Researcher: The target is a DNA methylase, with this sequence: MPEKGKIYARELGIDLDSRDETEYFKWFLACLLFGKPVQQSVASRTYSELVQHGITTPEAIQQAGWDRLVEILDQGHYVRYDYSTADKLLDVSAAVKEHGSFGNFLHECKDVEDVSSHLQEIKGVGPKTVEIFLRDMAHLLRENSPLE

The starting design is a 94-residue minibinder: SERLREAIRRILREMAEYREVSEEVRRKYGEFAERFRRAGSPEEKKAVFREIMREFPEEIFDRLDRVAERVSRELGVEITGDLYRYILYLLVSQ

In silico complex, binder last:
Amino acid sequence: MPEKGKIYARELGIDLDSRDETEYFKWFLACLLFGKPVQQSVASRTYSELVQHGITTPEAIQQAGWDRLVEILDQGHYVRYDYSTADKLLDVSAAVKEHGSFGNFLHECKDVEDVSSHLQEIKGVGPKTVEIFLRDMAHLLRENSPLE
Amino acid sequence: SERLREAIRRILREMAEYREVSEEVRRKYGEFAERFRRAGSPEEKKAVFREIMREFPEEIFDRLDRVAERVSRELGVEITGDLYRYILYLLVSQ
Repeated sequence: MPEKGKIYARELGIDLDSRDETEYFKWFLACLLFGKPVQQSVASRTYSELVQHGITTPEAIQQAGWDRLVEILDQGHYVRYDYSTADKLLDVSAAVKEHGSFGNFLHECKDVEDVSSHLQEIKGVGPKTVEIFLRDMAHLLRENSPLE
Repeated sequence: SERLREAIRRILREMAEYREVSEEVRRKYGEFAERFRRAGSPEEKKAVFREIMREFPEEIFDRLDRVAERVSRELGVEITGDLYRYILYLLVSQ
């Protein structure tokens, strides 16, 4: 059941039940923002700014580049972590592209614990981001579908 | 603008009182002040900002965020990322 005060993918318009890897990546992208100690409204607005600017895929992140990512993050008032988050977004997108896609990244993991471990190997991805990510993803990862 | 200048003054004034907290914080101020003095181009200054935003003590950022939010609300001034970093630059360089 959803818990009060916790953010879930559906609240951001992200459809994880579609089983579309682009929706999985959108959720991970949002979790990167919610993993920092900012007000939920700031993180939510910042996610909306990224979506509005089309920054929802690893390719789009790389194409935007550091300076543009900072500008978009600042439009969401994500100013304390804007520089480090721009770095993190670029590092994450590069890691995902090395695996071909976020779907492939997840598919190569054996189970939920493996997903947690591999995500945290990416520079800047900490346990809070992964905790939020798995809150809404764990049941999908345990089903005998994209990850098994 | 006049509201912008007033916002900067208020933020710097309140942050100056906090700057006298710990030897570690004072040392970090000195380290980054020196790095800014040595930065000779806009790109070099951006690199210093990139490092500050990553490494400066969180207690300074926490206080800056609270002060900036209050001043922004009281004066109707938006604290953009560029303004935030300019304030940080002024704070470090004093």

How does it sit on the target?

Modeller: All structures and binding outcomes here are computed rather than measured. The binder's third helix lies against target Trp66, Arg80 and Tyr83, with salt bridges to Asp67 and Asp87. Its fourth helix meets target Arg80, and the following loop reaches target His77. The fifth helix touches target Val79, Arg80 and Tyr83 and pairs with the acids Asp74 and Asp82.

Researcher: In the third helix, binder Lys46 rests against target Trp66 and forms a salt bridge with Asp67. What does Lys46 to Arg do?

Modeller: It is predicted to be harmful. The design has no reliable docked position, so contacts cannot explain the loss, but keeping the positive charge is apparently not enough.

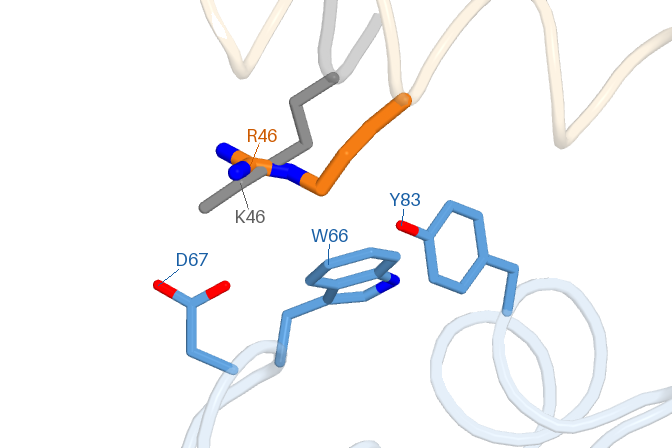
Binder Lys46 to Arg, with the old side chain gray, the new one orange, and target Trp66, Asp67 and Tyr83 blue. Only one of the repeated predictions is pictured each time, with dashes for its possible hydrogen bonds; the text goes by what most predictions agree on, which may be fewer bonds.

Researcher: Binder Met53, in the same helix, touches target Arg80 and Tyr83 and has a backbone hydrogen bond to that arginine. What about Met53 to Ile?

Modeller: That is predicted to be very damaging, and the binder's placement becomes uncertain. Isoleucine branches close to the backbone, which may fit poorly where methionine is slender and flexible.

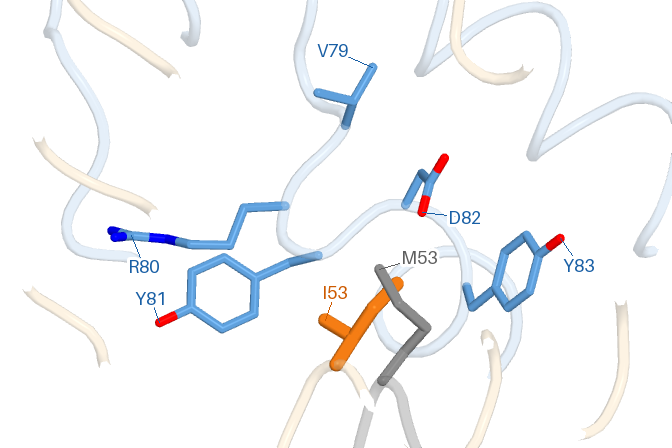
Binder Met53 to Ile beside target residues Val79 through Tyr83.

Researcher: A turn earlier, binder Arg50 lies against target Trp66 and Tyr83 and pairs with Asp87. How does Arg50 to Met fare?

Modeller: It is predicted to be tolerated, with no real gain, so it is not kept. Met50 touches target Ser84. Binder Lys46 switches from target Asp67 to Asp87 and meets Tyr83, while binder Glu69 pairs with target Arg45. Binder Met53 loses target Tyr83, and binder Arg85 loses target Asp74. The new pairings may offset the lost ones.

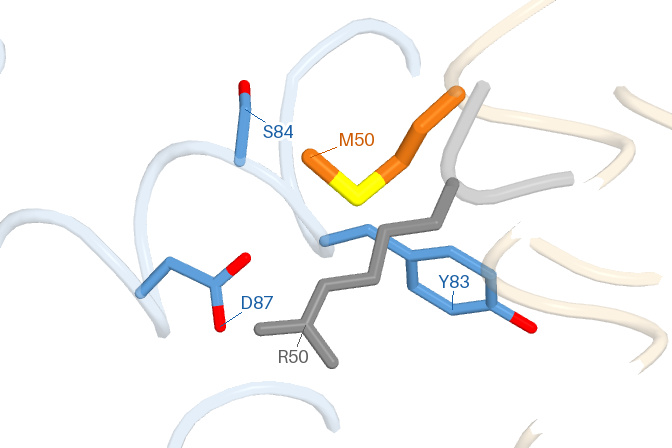
Binder Arg50 to Met near target Tyr83, Ser84 and Asp87, with the old binder laid onto the new pose.

Researcher: And Arg50 to Val, replacing that same partner of target Asp87?

Modeller: This substitution is predicted to be severely harmful. No dependable arrangement emerges. Since methionine is accepted, the position may need a long, flexible side chain more than a charge, and valine is short and less suited to helices.

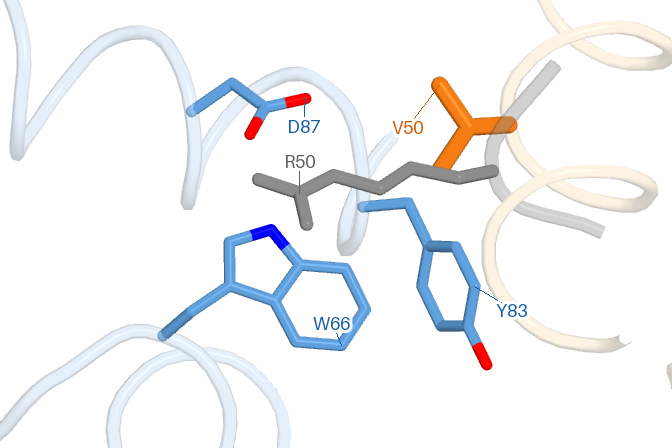
Binder Arg50 to Val, laid onto the earlier design's pose, with target Trp66, Tyr83 and Asp87.

Researcher: Binder Tyr84, in the fifth helix, leans on target Val79 and Arg80. What follows from Tyr84 to Thr?

Modeller: The change is predicted to be damaging. The new contacts are uncertain, but threonine is probably too small to cover the surface that the ring does.

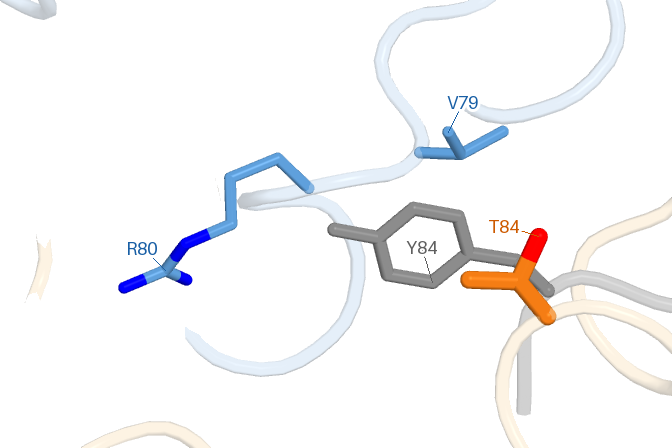
Binder Tyr84 to Thr, superposed on the earlier design's pose, with target Val79 and Arg80.

Researcher: In the fourth helix, binder Phe61 sits against target Arg80. What happens with Phe61 to Trp?

Modeller: Tryptophan is predicted to be harmful here, and the complex has no trustworthy geometry. The larger ring may crowd the space beside the arginine.

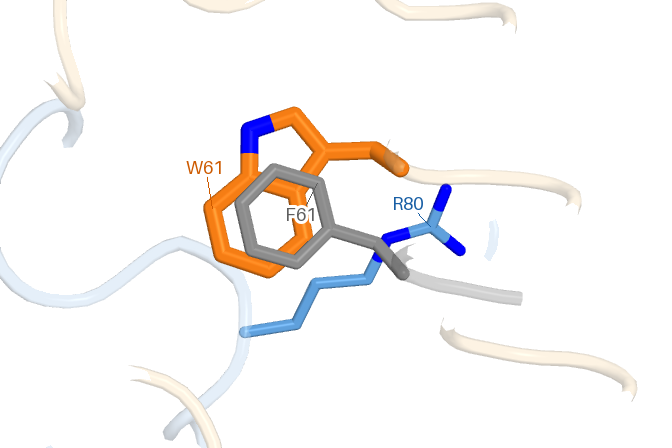
Binder Phe61 to Trp next to target Arg80.

Researcher: Binder Gly81, in the fifth helix, only grazes target Asp74, Val79 and Asp82. What about Gly81 to Gln?

Modeller: It is predicted to be highly damaging, leaving the starting design as the best design so far. The variant cannot be placed with confidence. Possibly the helix approaches the target too closely here to admit a long side chain.

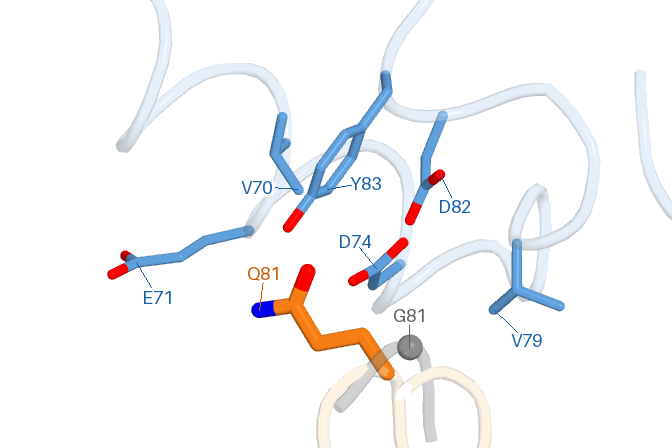
Binder Gly81 to Gln, laid onto the earlier design's pose, among target Val70, Glu71, Asp74, Val79, Asp82 and Tyr83.

Researcher: Back at the binder ring that touches target Arg80, what happens with Phe61 to Leu?

Modeller: Leucine is predicted to be strongly advantageous, and this becomes the best design so far. Leu61 still contacts target Arg80. Target Tyr83 gains contact with binder Lys46 and loses it with binder Arg50 and Met53, while Arg50 settles against target Asp87. Given the tryptophan result, a smaller hydrophobic side chain may let the helices seat better, though the contacts alone hardly explain so large a gain.

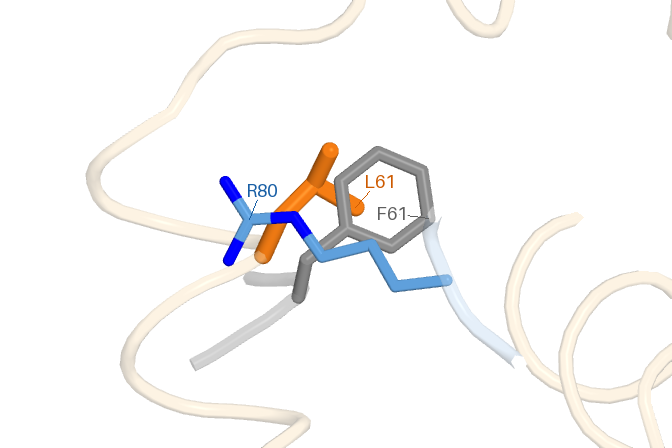
Binder Phe61 to Leu next to target Arg80.

Researcher: With Leu61 carried forward, binder Lys46 touches target Trp66 and Tyr83 and pairs with Asp67. What does Lys46 to Arg do in this setting?

Modeller: Again it is predicted to be harmful. Arginine keeps the same partners, while binder Arg50 shifts its packing from target Asp87 to Tyr83. That offers no clear cause, although arginine's broader tip may fit less well than lysine's.

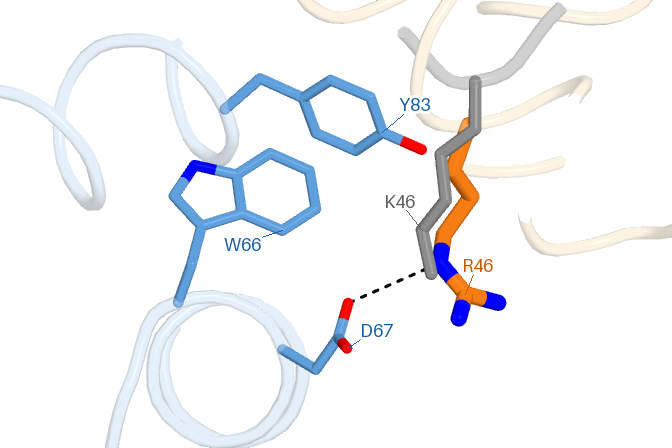
Binder Lys46 to Arg with target Trp66, Asp67 and Tyr83.

Researcher: In the Leu61 design, binder Met53 only brushes target Arg80. How does Met53 to Gln fare?

Modeller: It is predicted to be helpful, and Gln53 joins Leu61 in the best design so far. The glutamine hydrogen bonds to the target backbone at Arg80, Asp82, Tyr83 and Ser84, and to the side chains of Asp82 and Ser84. It also nestles against target Arg80, Tyr81 and Tyr83, while binder Glu78 loses some packing with target His77. The target passes from loop into helix here, and an amide on a slender stem probably satisfies exposed polar groups that methionine and isoleucine cannot.

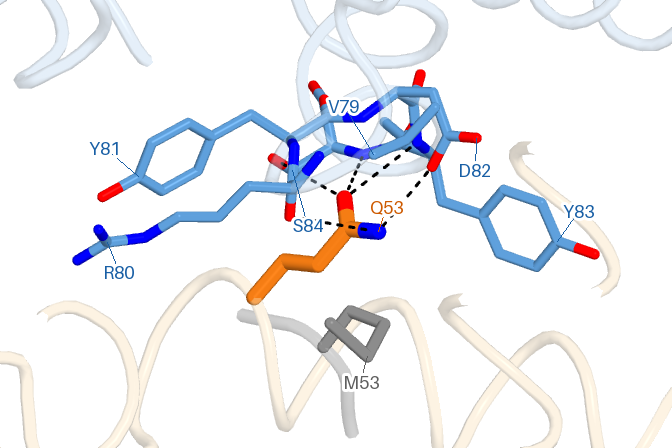
Binder Met53 to Gln beside target residues Val79 through Ser84.

Researcher: Binder Asp65, in the fourth helix, now has a salt bridge with target Arg80. What about Asp65 to Tyr?

Modeller: This is predicted to be harmless but no improvement, so Asp65 stays. Tyrosine lies against target Val38, Val79 and Arg80. Binder Gln53 loses its packing with target Arg80 and its bond to the Asp82 backbone. The added hydrophobic contact may roughly balance those losses and the missing salt bridge.

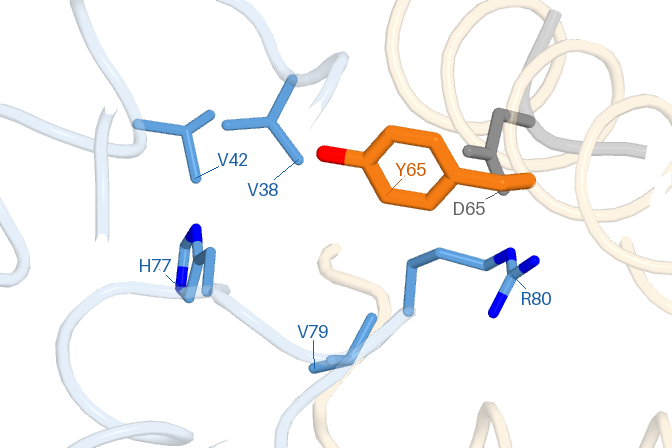
Binder Asp65 to Tyr with target Val38, Val42, His77, Val79 and Arg80.

Researcher: In that same helix, binder Glu58 now makes only glancing contact with target Arg80 and Tyr81. What does Glu58 to Trp do?

Modeller: The substitution is predicted to be very harmful. Trp58 makes a backbone hydrogen bond to target Arg80, and binder Asp65 gains packing there, so the contacts do not account for the result. Perhaps the ring is too bulky, or a negative charge near the arginine matters even without close contact.

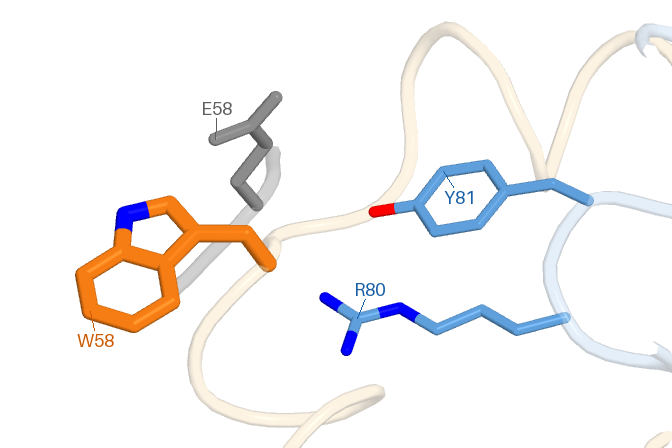
Binder Glu58 to Trp near target Arg80 and Tyr81.

Researcher: Binder Lys46 still meets target Trp66, Asp67 and Tyr83. What follows from Lys46 to Met?

Modeller: Methionine is predicted to be severely damaging. It keeps only the contact with target Tyr83, giving up Trp66 and the Asp67 salt bridge. Together with arginine's smaller penalty, this suggests that both the charge and the shape of lysine matter.

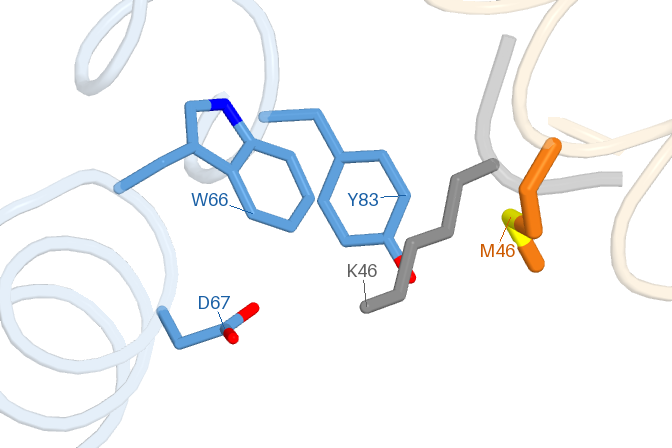
Binder Lys46 to Met with target Trp66, Asp67 and Tyr83.

Researcher: In the binder's loop, Glu78 hydrogen bonds to target His77. How does Glu78 to Phe fare?

Modeller: It is predicted to be damaging. The new ring rests against the histidine but cannot make that hydrogen bond, and packing seems an incomplete replacement.

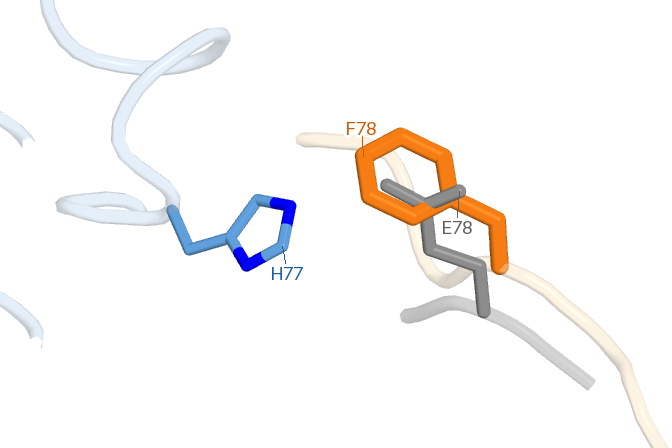
Binder Glu78 to Phe beside target His77.

Researcher: And Glu78 to Asn, opposite the same histidine?

Modeller: That one is predicted to be highly harmful. Asn78 scarcely reaches target His77, and binder Gln53 loses its bond to the backbone of target Asp82. Shorter and uncharged, asparagine probably supplies neither glutamate's hydrogen bond nor phenylalanine's partial compensation.

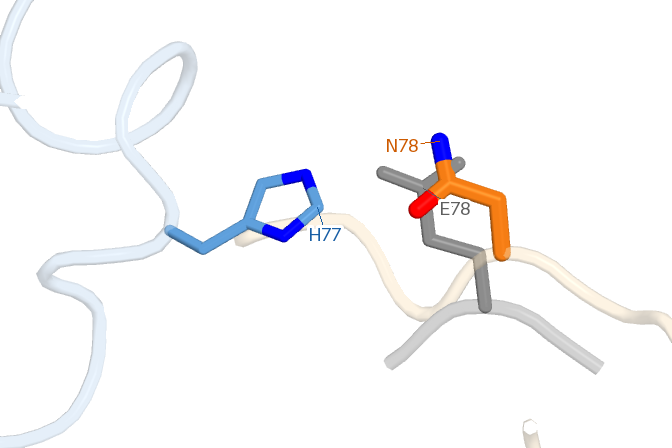
Binder Glu78 to Asn beside target His77.

Researcher: Binder Asp62, in the fourth helix, forms a salt bridge with target Arg80. What happens with Asp62 to Trp?

Modeller: The change is predicted to be very damaging. Trp62 touches target Pro37 instead, and binder Asp65 adds packing against target Arg80. Those contacts apparently do not repay the lost charge pairing.

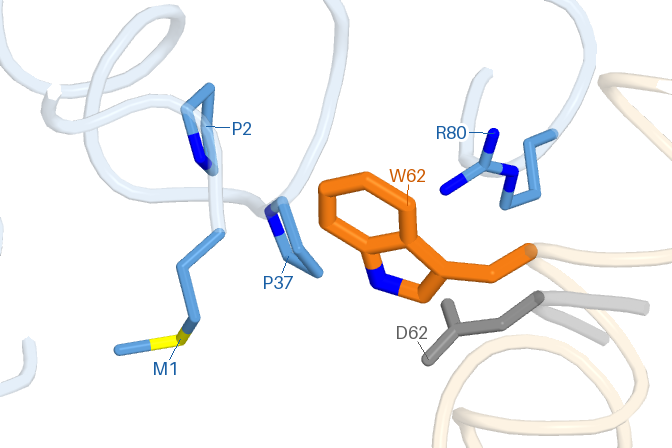
Binder Asp62 to Trp with target Met1, Pro2, Pro37 and Arg80.

Researcher: Which design is best overall?

Modeller: The one carrying Phe61 to Leu and Met53 to Gln. Together they are predicted to be strongly advantageous over the start, with a confidently modelled interface. Its sequence is: SERLREAIRRILREMAEYREVSEEVRRKYGEFAERFRRAGSPEEKKAVFREIQREFPEEILDRLDRVAERVSRELGVEITGDLYRYILYLLVSQ

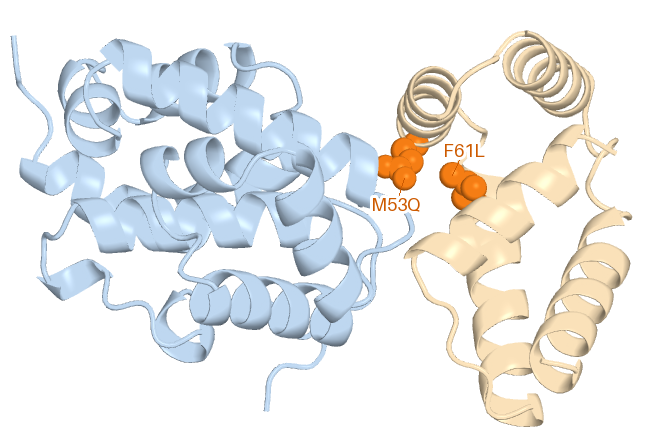
The whole final complex, with the target pale blue, the binder pale orange, and the changed binder side chains Gln53 and Leu61 as orange spheres.

Researcher: What does this target want from a binder?

Modeller: The predictions favor a binder built around the target's stretch from Val79 to Ser84. Target Arg80 is best met by a modest hydrophobic side chain, binder Leu61, along with the binder's Tyr84 ring and acids at positions 58 and 62. Binder position 65 accepts aspartate or tyrosine. Where the target's loop becomes a helix, the favored partner is binder Gln53, which can hydrogen bond to the backbone.

Around that center, the predictions favor binder Lys46 for target Trp66 and Asp67, a long side chain at binder position 50, and binder Glu78 for target His77. In the final model, binder Phe49 also touches target Tyr83, binder Arg54 pairs with target Asp87, and binder Arg85 pairs with target Asp74 and Asp82, though no substitution tests them.

On the binder, the predictions disfavor branching near the backbone at positions 50 and 53, tryptophan at 58, 61 or 62, shorter side chains at 78 and 84, and glutamine in place of Gly81. Even a conservative change such as Lys46 to Arg is expected to cost binding.